# Fitting an antibody to a charged loop-and-helix surface of MutT

How does an antibody grip a surface crowded with carboxylates and exposed backbone, with only scattered hydrophobic footholds? Every polar group it covers gives up water and needs a partner in return. That was the problem posed by this site on the DNA mismatch repair protein MutT from Candidatus Woesearchaeota. All structures and binding effects here were computed, not measured, and may be mistaken.

The target sequence: MKYDNPIPTVDLVIEYEDGIVIIERAGTPKGYALPGGHVDYGESTETAAIREAKEETNLDVSNLKLIGVFSDPLRDSRGHRMSIAYSAKGMGELKRGSDAKTVQVYSLDQIPKLAFDHDDILMRYKQNENH

The starting antibody Fv: VH: QVQLQQSGPGLVKPSGTLSLTCAVSGASTDIVHLLSWVRQSPGRGLEWIGGIFRNGVTHYSPSLKSRVTMSVDQPKNQFSLHLTSVTAADTAVYYCARFTPDSAYWGQGTLVTVSS VL: DIQLTQSPSSLSVSVGDRVTITCRASQAILTKLAWYQQKPGKAPKLLLYAADTLQSGVPSRFSGSGSGTDFTLTISSLQPEDFATYYCQHRSSLSFFGGGTKVEIK

Modelled complex:
């Protein structure tokens, strides 16, 4: 018997060169998002975060800090997905992954409107940094 | 095109059960959605009654929880409302609705009158 | 449970006025707030979701702001078709509505 569970994902606020790494989506819906993706079977959320950062941005990330768990059933229009969100420090050469249109670095107060509930993730990240 | 079509009787006797059904067409079942009932008494605001996900998980307004049940019939793409022990205070226009993170679709509304 | 308090409950205004409606949540809800317009005898129409994201086909004179507990709907220059009742809604598995704000001709 299989359970009808939400899909676990990770999303990252990657600090790189005095800004935040943001991906422009290649597909529909168009727009901007935080780097992230599914947690694969056999991975911790930390391992998934490191892997997704490398795959989507080519960056090696360290200093993972939990921002929070974003688990509202209606947060992601593609399906019931929960996000374990991390901040991290990025090192290396920034390069887009094959699924993204672009990848860029924005100053925190110039980040464009993000897809899904990623603006909520940023809001909590900002609250944590002000403390 | 997403369409919600309501059906059910518009007159219910006091102490009886209000029963409505909503048929959904043109919508993807794979996109996460909350199927809801919302009512509006004459000259008053919107009141969320409850919601149901495709797997049957329900959430009800605390003020109505003791009298409300909802169900989903996935093969027929329908969901239903049952409100028991009705009084004149339950007279309202009843709407079904389908909420997603970025959309809202509503049925046509059904005036249900509680009267003997 | 999250309660939404709208203010004012009604406004008497003229065409061309700037209209501001507020919605206060009893607990922080981040940006999980929608705004609706409803005209008599009609189902509500979604105007904004995610606090400030305009629904397709909604005129740009409508805008939203806020996060956490305090949210605002603004109509920059009221048009004749904007006389209606406006509702905020917490968009979650418990989808409660605010009490509404009726915008009437002066």
């Amino acid at each position: 018997m299989k359970y009808d569970n939400p899909i676990p994902t990770v999303d990252l606020v990657i600090e790189y060169e005095d800004g935040i790494v943001i991906i422009e989506r290649a597909g529909t819906p168009k727009g901007y998002a935080l780097p992230g993706g599914h947690v694969d079977y056999g991975e911790s959320t930390e391992t998934a975060a490191i892997r997704e950062a490398k795959e989507e941005t080519n960056l090696d990330v360290s200093n993972l800090k939990l921002i929070g768990v974003f688990s509202d059933p209606l947060r992601d229009s593609r399906g019931h997905r929960m996000s374990i969100a991390y901040s991290a420090k990025g090192m290396g050469e920034l390069k887009r992954g094959s699924d993204a249109k672009t990848v860029q670095v924005y100053s925190l107060d110039q980040i464009p409107k993000l897809a899904f509930d990623h603006d909520d993730i940023l809001m909590r990240y900002k609250q944590n940094e002000n403390h | 095109q997403v369409q919600l079509q309501q059906s059910g009787p518009g007159l219910v006797k006091p102490s009886g059960t209000l029963s409505l059904t909503c048929a959904v067409s043109g919508a993807s079942t794979d996109i996460v959605h909350l199927l809801s009932w919302v009512r509006q008494s004459p000259g008053r605001g919107l009141e969320w009654i409850g919601g149901i996900f495709r797997n049957g998980v329900t959430h009800y307004s605390p003020s109505l929880k003791s009298r409300v049940t909802m169900s989903v019939d996935q093969p027929k793409n329908q969901f239903s409302l049952h409100l028991t022990s009705v009084t004149a205070a339950d007279t309202a226009v009843y709407y079904c609705a389908r909420f997603t993170p970025d959309s809202a679709y509503w049925g046509q509304g059904t005036l249900v009158t509680v009267s003997s | 449970d999250i309660q939404l308090t709208q203010s004012p409950s009604s406004l008497s205004v003229s065409v061309g006025d700037r209209v501001t409606i507020t919605c206060r949540a009893s607990q922080a809800i981040l940006t999980k707030l929608a705004w609706y317009q409803q005209k008599p005898g009609k189902a509500p129409k979604l105007l904004l979701y995610a606090a400030d994201t305009l629904q397709s086909g909604v005129p740009s004179r409508f805008s939203g702001s806020g996060s956490g507990t305090d949210f605002t709907l603004t109509i920059s220059s009221l048009q004749p078709e904007d006389f209606a009742t406006y509702y905020c809604q917490h968009r979650s598995s418990l989808s409660f509505f605010g009490g509404g704000t009726k915008v009437e001709i002066k």

I'll mark heavy- and light-chain residues H: and L:, leaving target residues bare; numbering is sequential along each chain.

Initially, H:V32, H:L34, H:F53 and H:P101 lay against the target loop between P73 and G79. L:L30, L:T31 and L:S67 met the helix at D120 and M123, L:K32 paired with D72, and L:D52 and L:T53 held K113. Each trial modified the best design so far, the incumbent.

## Trial 1: H:D30A

For H:D30A, the predicted verdict on binding was no change. The aspartate had only grazed R78, and alanine grazed S77 and R78, so little seemed at stake. L:K32 gained salt bridges to D117 and D120 without evident benefit.

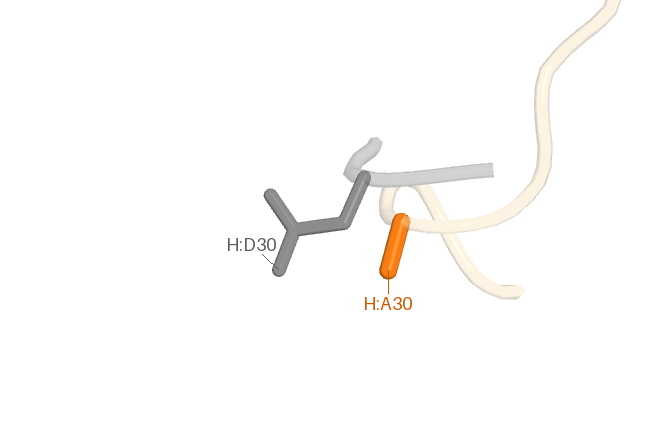
H:D30A, with no target residue near enough to draw; close-ups show old side chains gray, new ones orange and target residues blue. These views use one predicted model apiece and draw its polar contacts as dashes; the discussion ignores those that don't recur across predictions.

## Trial 2: H:I31F, H:R54K, L:L30I, L:T31E

These substitutions were flagged for a large drop in predicted affinity. The complex could not be modelled reliably. L:T31 had hydrogen-bonded to D120, so glutamate there may have been repelled, though it was not tested alone.

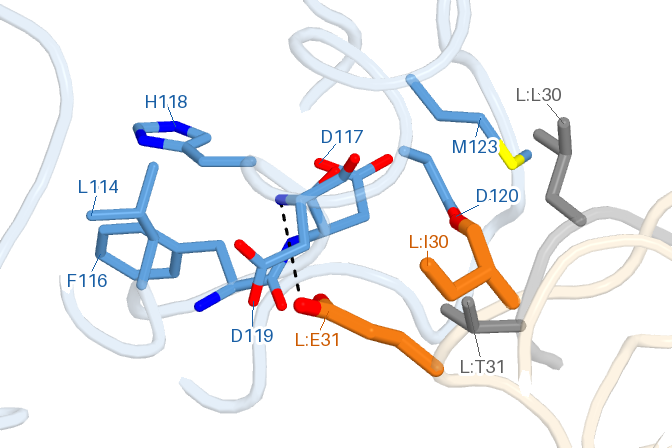
L:T31E and L:L30I near D117, D119, D120 and M123.

## Trial 3: H:D30I, L:T31D, L:D52A, L:R91L

Given this combination, affinity was expected to decrease sharply. No trustworthy structure emerged. Plausible costs included placing an acid beside D120 and removing the salt bridge between L:D52 and K113.

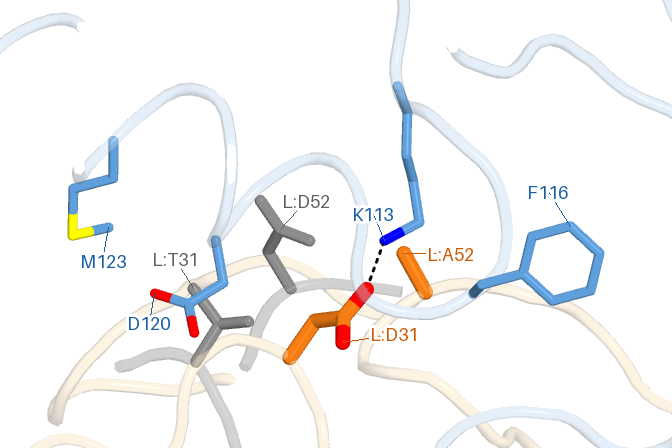
L:T31D and L:D52A with K113, F116, D120 and M123.

## Trial 4: H:N55Y, L:A50P, L:D52W, L:T53D

With these substitutions, predicted affinity stayed about where it was. L:D53 took over the K113 salt bridge, L:W52 settled against M123, and H:Y55 hydrogen-bonded to D4, while L:P50 made no lasting contact. Relocating the acid apparently compensated for its removal, but the starting design remained the incumbent.

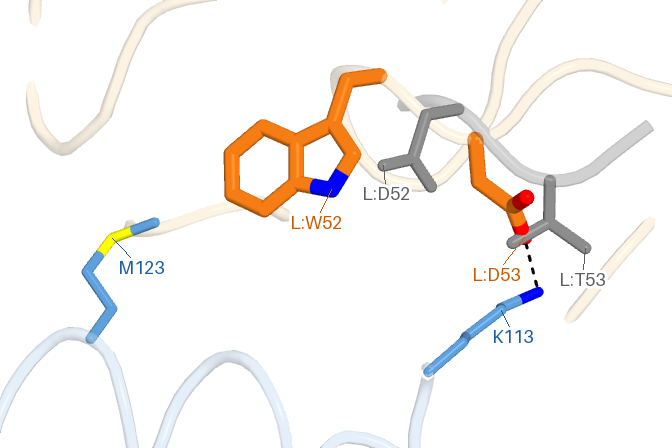
L:T53D and L:D52W beside K113 and M123.

## Trial 5: H:D30S, H:I31S, L:L30F, L:T31S

With this set in place, the modelled antibody plausibly bound about the same. L:S31 preserved threonine's hydrogen bonds to D120, and L:F30 covered D120 and M123 as leucine had. Both heavy-chain serines stayed peripheral. Keeping a hydroxyl and a hydrophobe at the helix seemed tolerable.

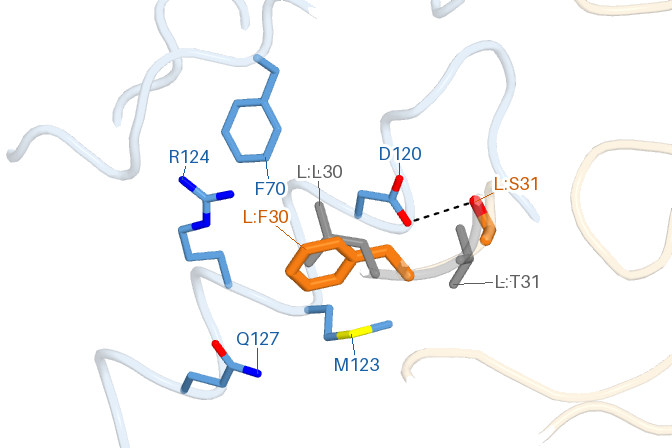
L:L30F and L:T31S near F70, D120 and M123.

## Trial 6: H:N55L, H:P101G, L:L30K, L:R91K

This variant performed far worse than the incumbent in the predictions. Its placement was uncertain, so I can only suggest causes. Glycine may have loosened the loop where H:P101 had touched L74 and S77, and L:K30 put charge at a packing position.

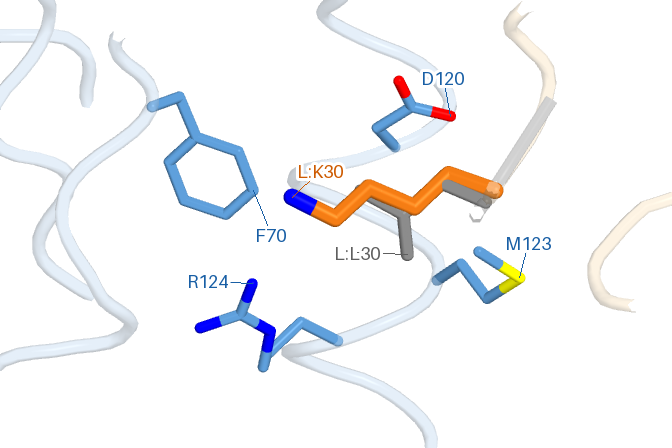
L:L30K among F70, D120, M123 and R124.

## Trial 7: H:H33L, H:L34V, H:N55E

The computed verdict on this trio was severe impairment. There was no dependable arrangement to inspect. H:L34 had rested on L74, which a shorter valine might not reach, and H:E55 may have brought like charge toward D4.

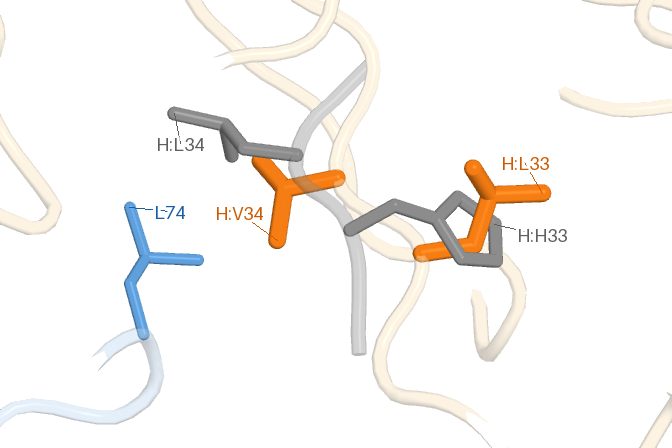
H:H33L and H:L34V beside L74.

## Trial 8: H:F53G, L:L30W, L:R91S

Predicted affinity was marked steeply down for these substitutions. The antibody found no convincing position. Glycine removed the ring that had lain against P73, while tryptophan may have crowded the helix; their effects could not be separated.

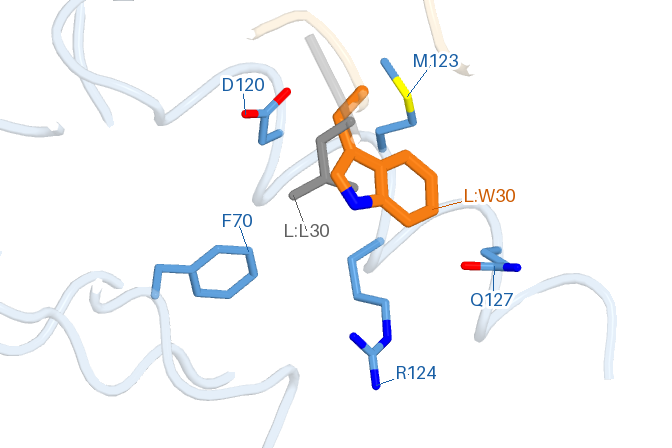
L:L30W near F70, D120, M123 and R124.

## Trial 9: H:F53Y, H:P101E, L:T31N

After these changes, affinity was expected to decrease greatly. The new contacts could not be established. H:E101 added negative charge near an aspartate-bearing loop, a plausible liability, but the residues facing P73 and D120 had changed too.

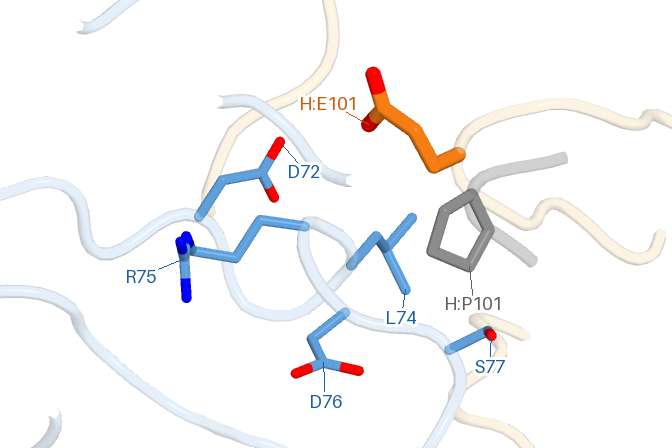
H:P101E near D72, L74, R75, D76 and S77.

## Trial 10: H:F53I

With H:F53I alone, predicted affinity fell sharply. Phenylalanine had packed against P73; isoleucine yielded no reliable complex. Aromatic faces stack well on proline rings, so I inferred that this position needed phenylalanine's shape as well as its hydrophobicity.

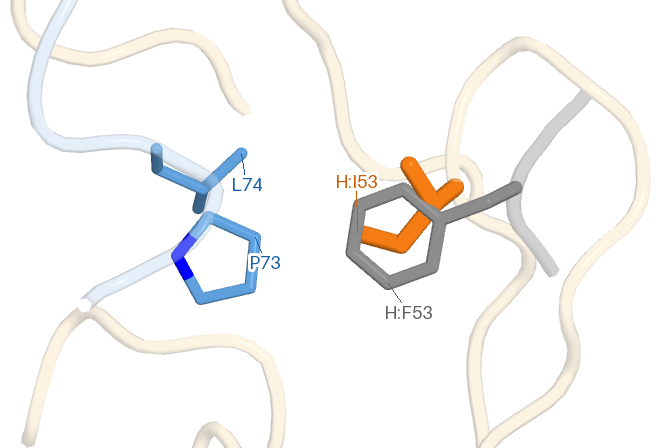
H:F53I beside P73 and L74.

## Trial 11: H:P101K

With H:P101K in place, the modelled antibody plausibly bound better. Proline had touched L74 and S77; lysine reached F116, packing against it and hydrogen-bonding to its backbone. Elsewhere, L:K32 gained a salt bridge to D120 and L:S93 met P73. A long, positive donor probably suited these acidic surroundings. This became the incumbent.

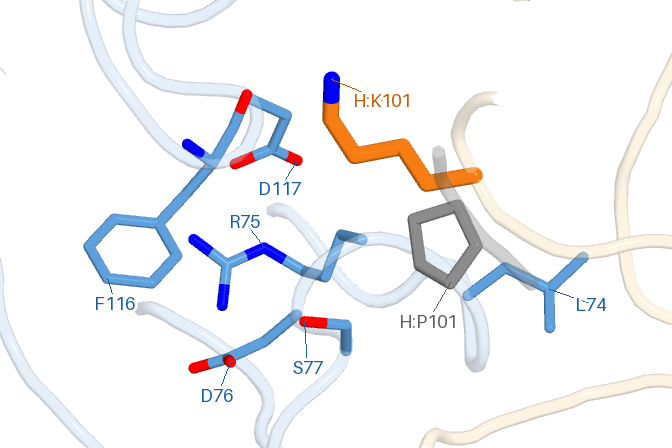
H:P101K with L74, S77, F116 and D117.

## Trial 12: L:T31Y

The L:T31Y variant was predicted to perform on par with the incumbent. Tyrosine lost the side-chain hydrogen bond to D120, kept the backbone one, and spread across D119, D120 and M123. Broader packing apparently offset the loss, and the substitution was not retained here.

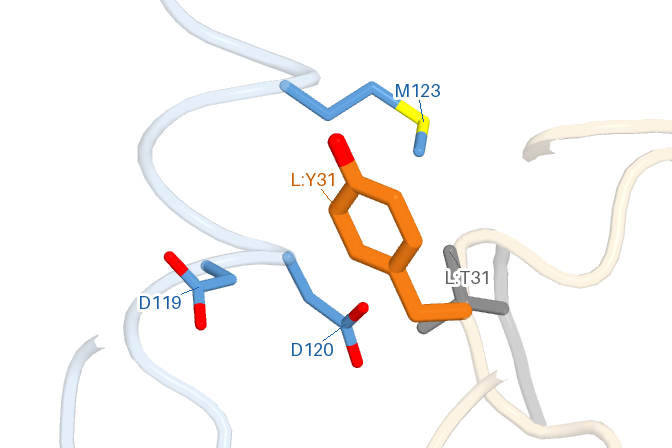
L:T31Y against D119, D120 and M123.

## Trial 13: L:L30K

For L:L30K, the predicted verdict was impairment. Like leucine, lysine lay against F70 and D120, but its charge sat close to R124. The backbone hydrogen bond from L:T31 to D120 disappeared, as did the L:S93 contact with P73. Local repulsion seemed to outweigh the site's overall acidity.

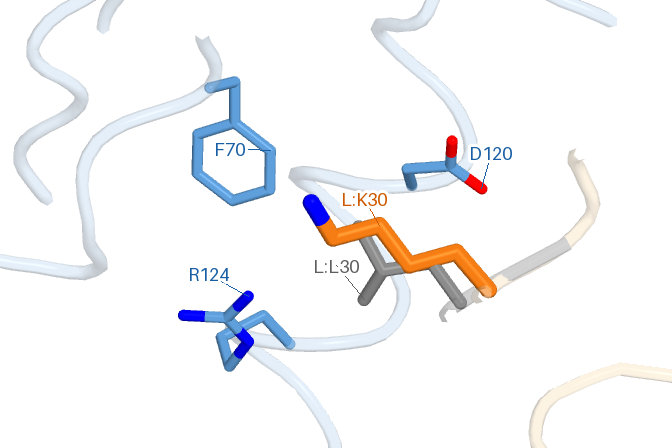
L:L30K beside F70, D120 and R124.

## Trial 14: L:L30T, L:T31D, L:K32R, L:R91K

This set was flagged for lower predicted affinity. L:T30 lost F70, and L:D31 gave up the D120 hydrogen bonds while approaching the like-charged D119. L:R32 bridged D72 and D120 instead of D117 and D120. New backbone hydrogen bonds elsewhere apparently could not repay the disruption at the helix.

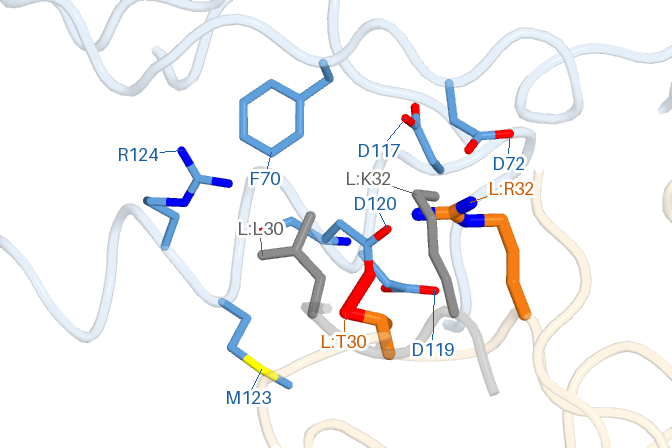
L:K32R and L:L30T with F70, D72, D117, D119 and D120.

## Trial 15: H:V32N, H:R54K, L:T31Y

Given these substitutions, affinity was expected to increase. H:N32 kept valine's backbone hydrogen bond with S77 and added side-chain bonds to the backbones of P73, D76 and G79. H:K54 made no stable contact, L:Y31 again covered the helix, and L:R91 gained contact with L74.

An amide satisfying exposed backbone was the likeliest explanation, since L:T31Y alone had been neutral, but H:V32N was never isolated. All three were carried forward.

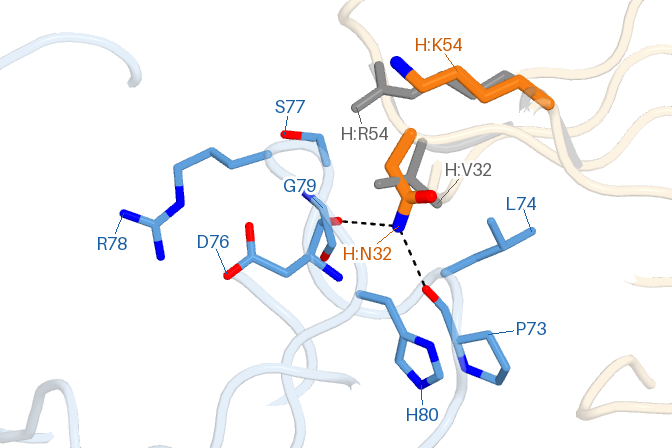
H:V32N and H:R54K near P73, D76, S77 and G79.

## Trial 16: L:R91Q, L:S92M, L:S93G

With this trio, computed affinity fell. L:Q91 lost arginine's packing against L74, L:M92 leaned on D72 where serine had only brushed it, and L:G93 stayed clear. The lost packing may have mattered more than a new salt bridge between L:K32 and D72.

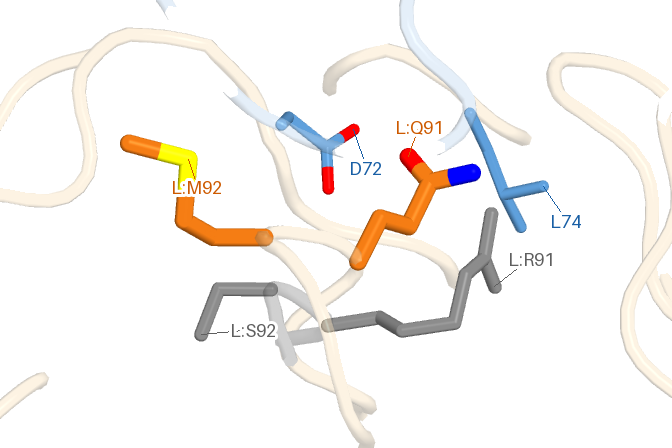
L:S92M and L:R91Q beside D72 and L74.

## Trial 17: H:H59N, H:S103D, L:S92M, L:S93G

With these in place, the modelled antibody plausibly bound better, and all four were kept. L:M92 again met D72, L:G93 skimmed P73, L:K32 bridged to D72, and H:K101 gained contact with R75.

Neither heavy-chain position that changed touched the target steadily, before or after. L:R91 also lost L74 here, so that loss alone could not explain the previous trial. The contacts left the difference unexplained.

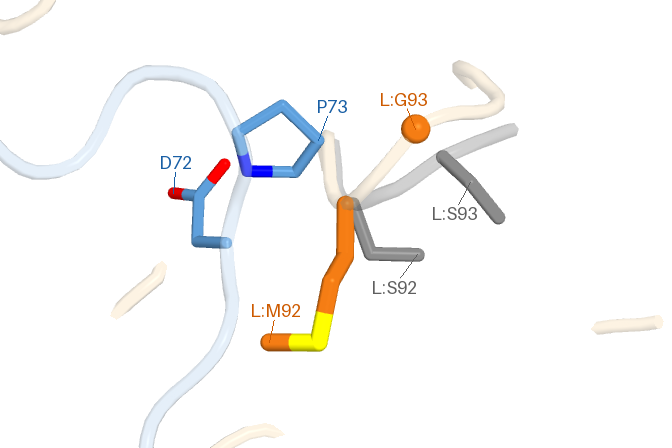
L:S92M and L:S93G beside D72 and P73.

## What this target wanted from a binder

The best design combined H:V32N, H:R54K, H:H59N, H:P101K, H:S103D, L:T31Y, L:S92M and L:S93G. It was predicted to bind far better than the start, with a confidently modelled interface.

Its sequence: VH: QVQLQQSGPGLVKPSGTLSLTCAVSGASTDINHLLSWVRQSPGRGLEWIGGIFKNGVTNYSPSLKSRVTMSVDQPKNQFSLHLTSVTAADTAVYYCARFTKDDAYWGQGTLVTVSS VL: DIQLTQSPSSLSVSVGDRVTITCRASQAILYKLAWYQQKPGKAPKLLLYAADTLQSGVPSRFSGSGSGTDFTLTISSLQPEDFATYYCQHRMGLSFFGGGTKVEIK

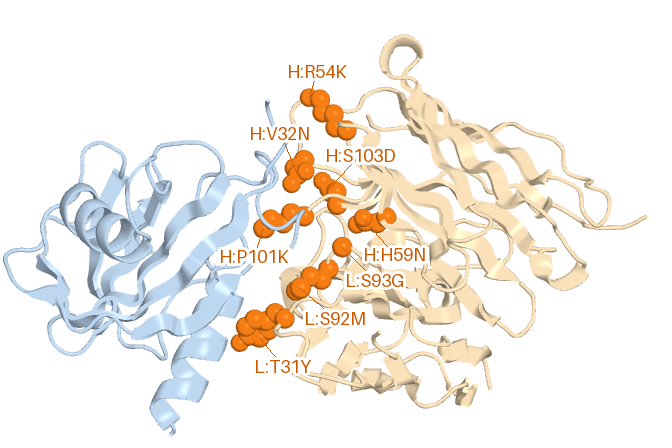
The final complex, target pale blue and binder pale orange, with side chains that differ from the start as orange spheres.

Along the target loop, the predictions favored phenylalanine at H:53 against P73 and, less directly, leucine at H:34 against L74 and an amide at H:32 for the backbone. At H:101 they favored lysine reaching F116, the only substitution that helped when tested alone.

At the helix, they favored a hydrophobe such as leucine or phenylalanine at L:30, and threonine, serine or tyrosine at L:31. The preferred interface also kept a positive side chain at L:32 among D72, D117 and D120, and an acid facing K113.

They argued against replacing the H:F53 ring with isoleucine or putting lysine at L:30 beside R124. Acids at L:31 or H:101 and replacements of L:R91 also looked worth avoiding, although those appeared only in combinations.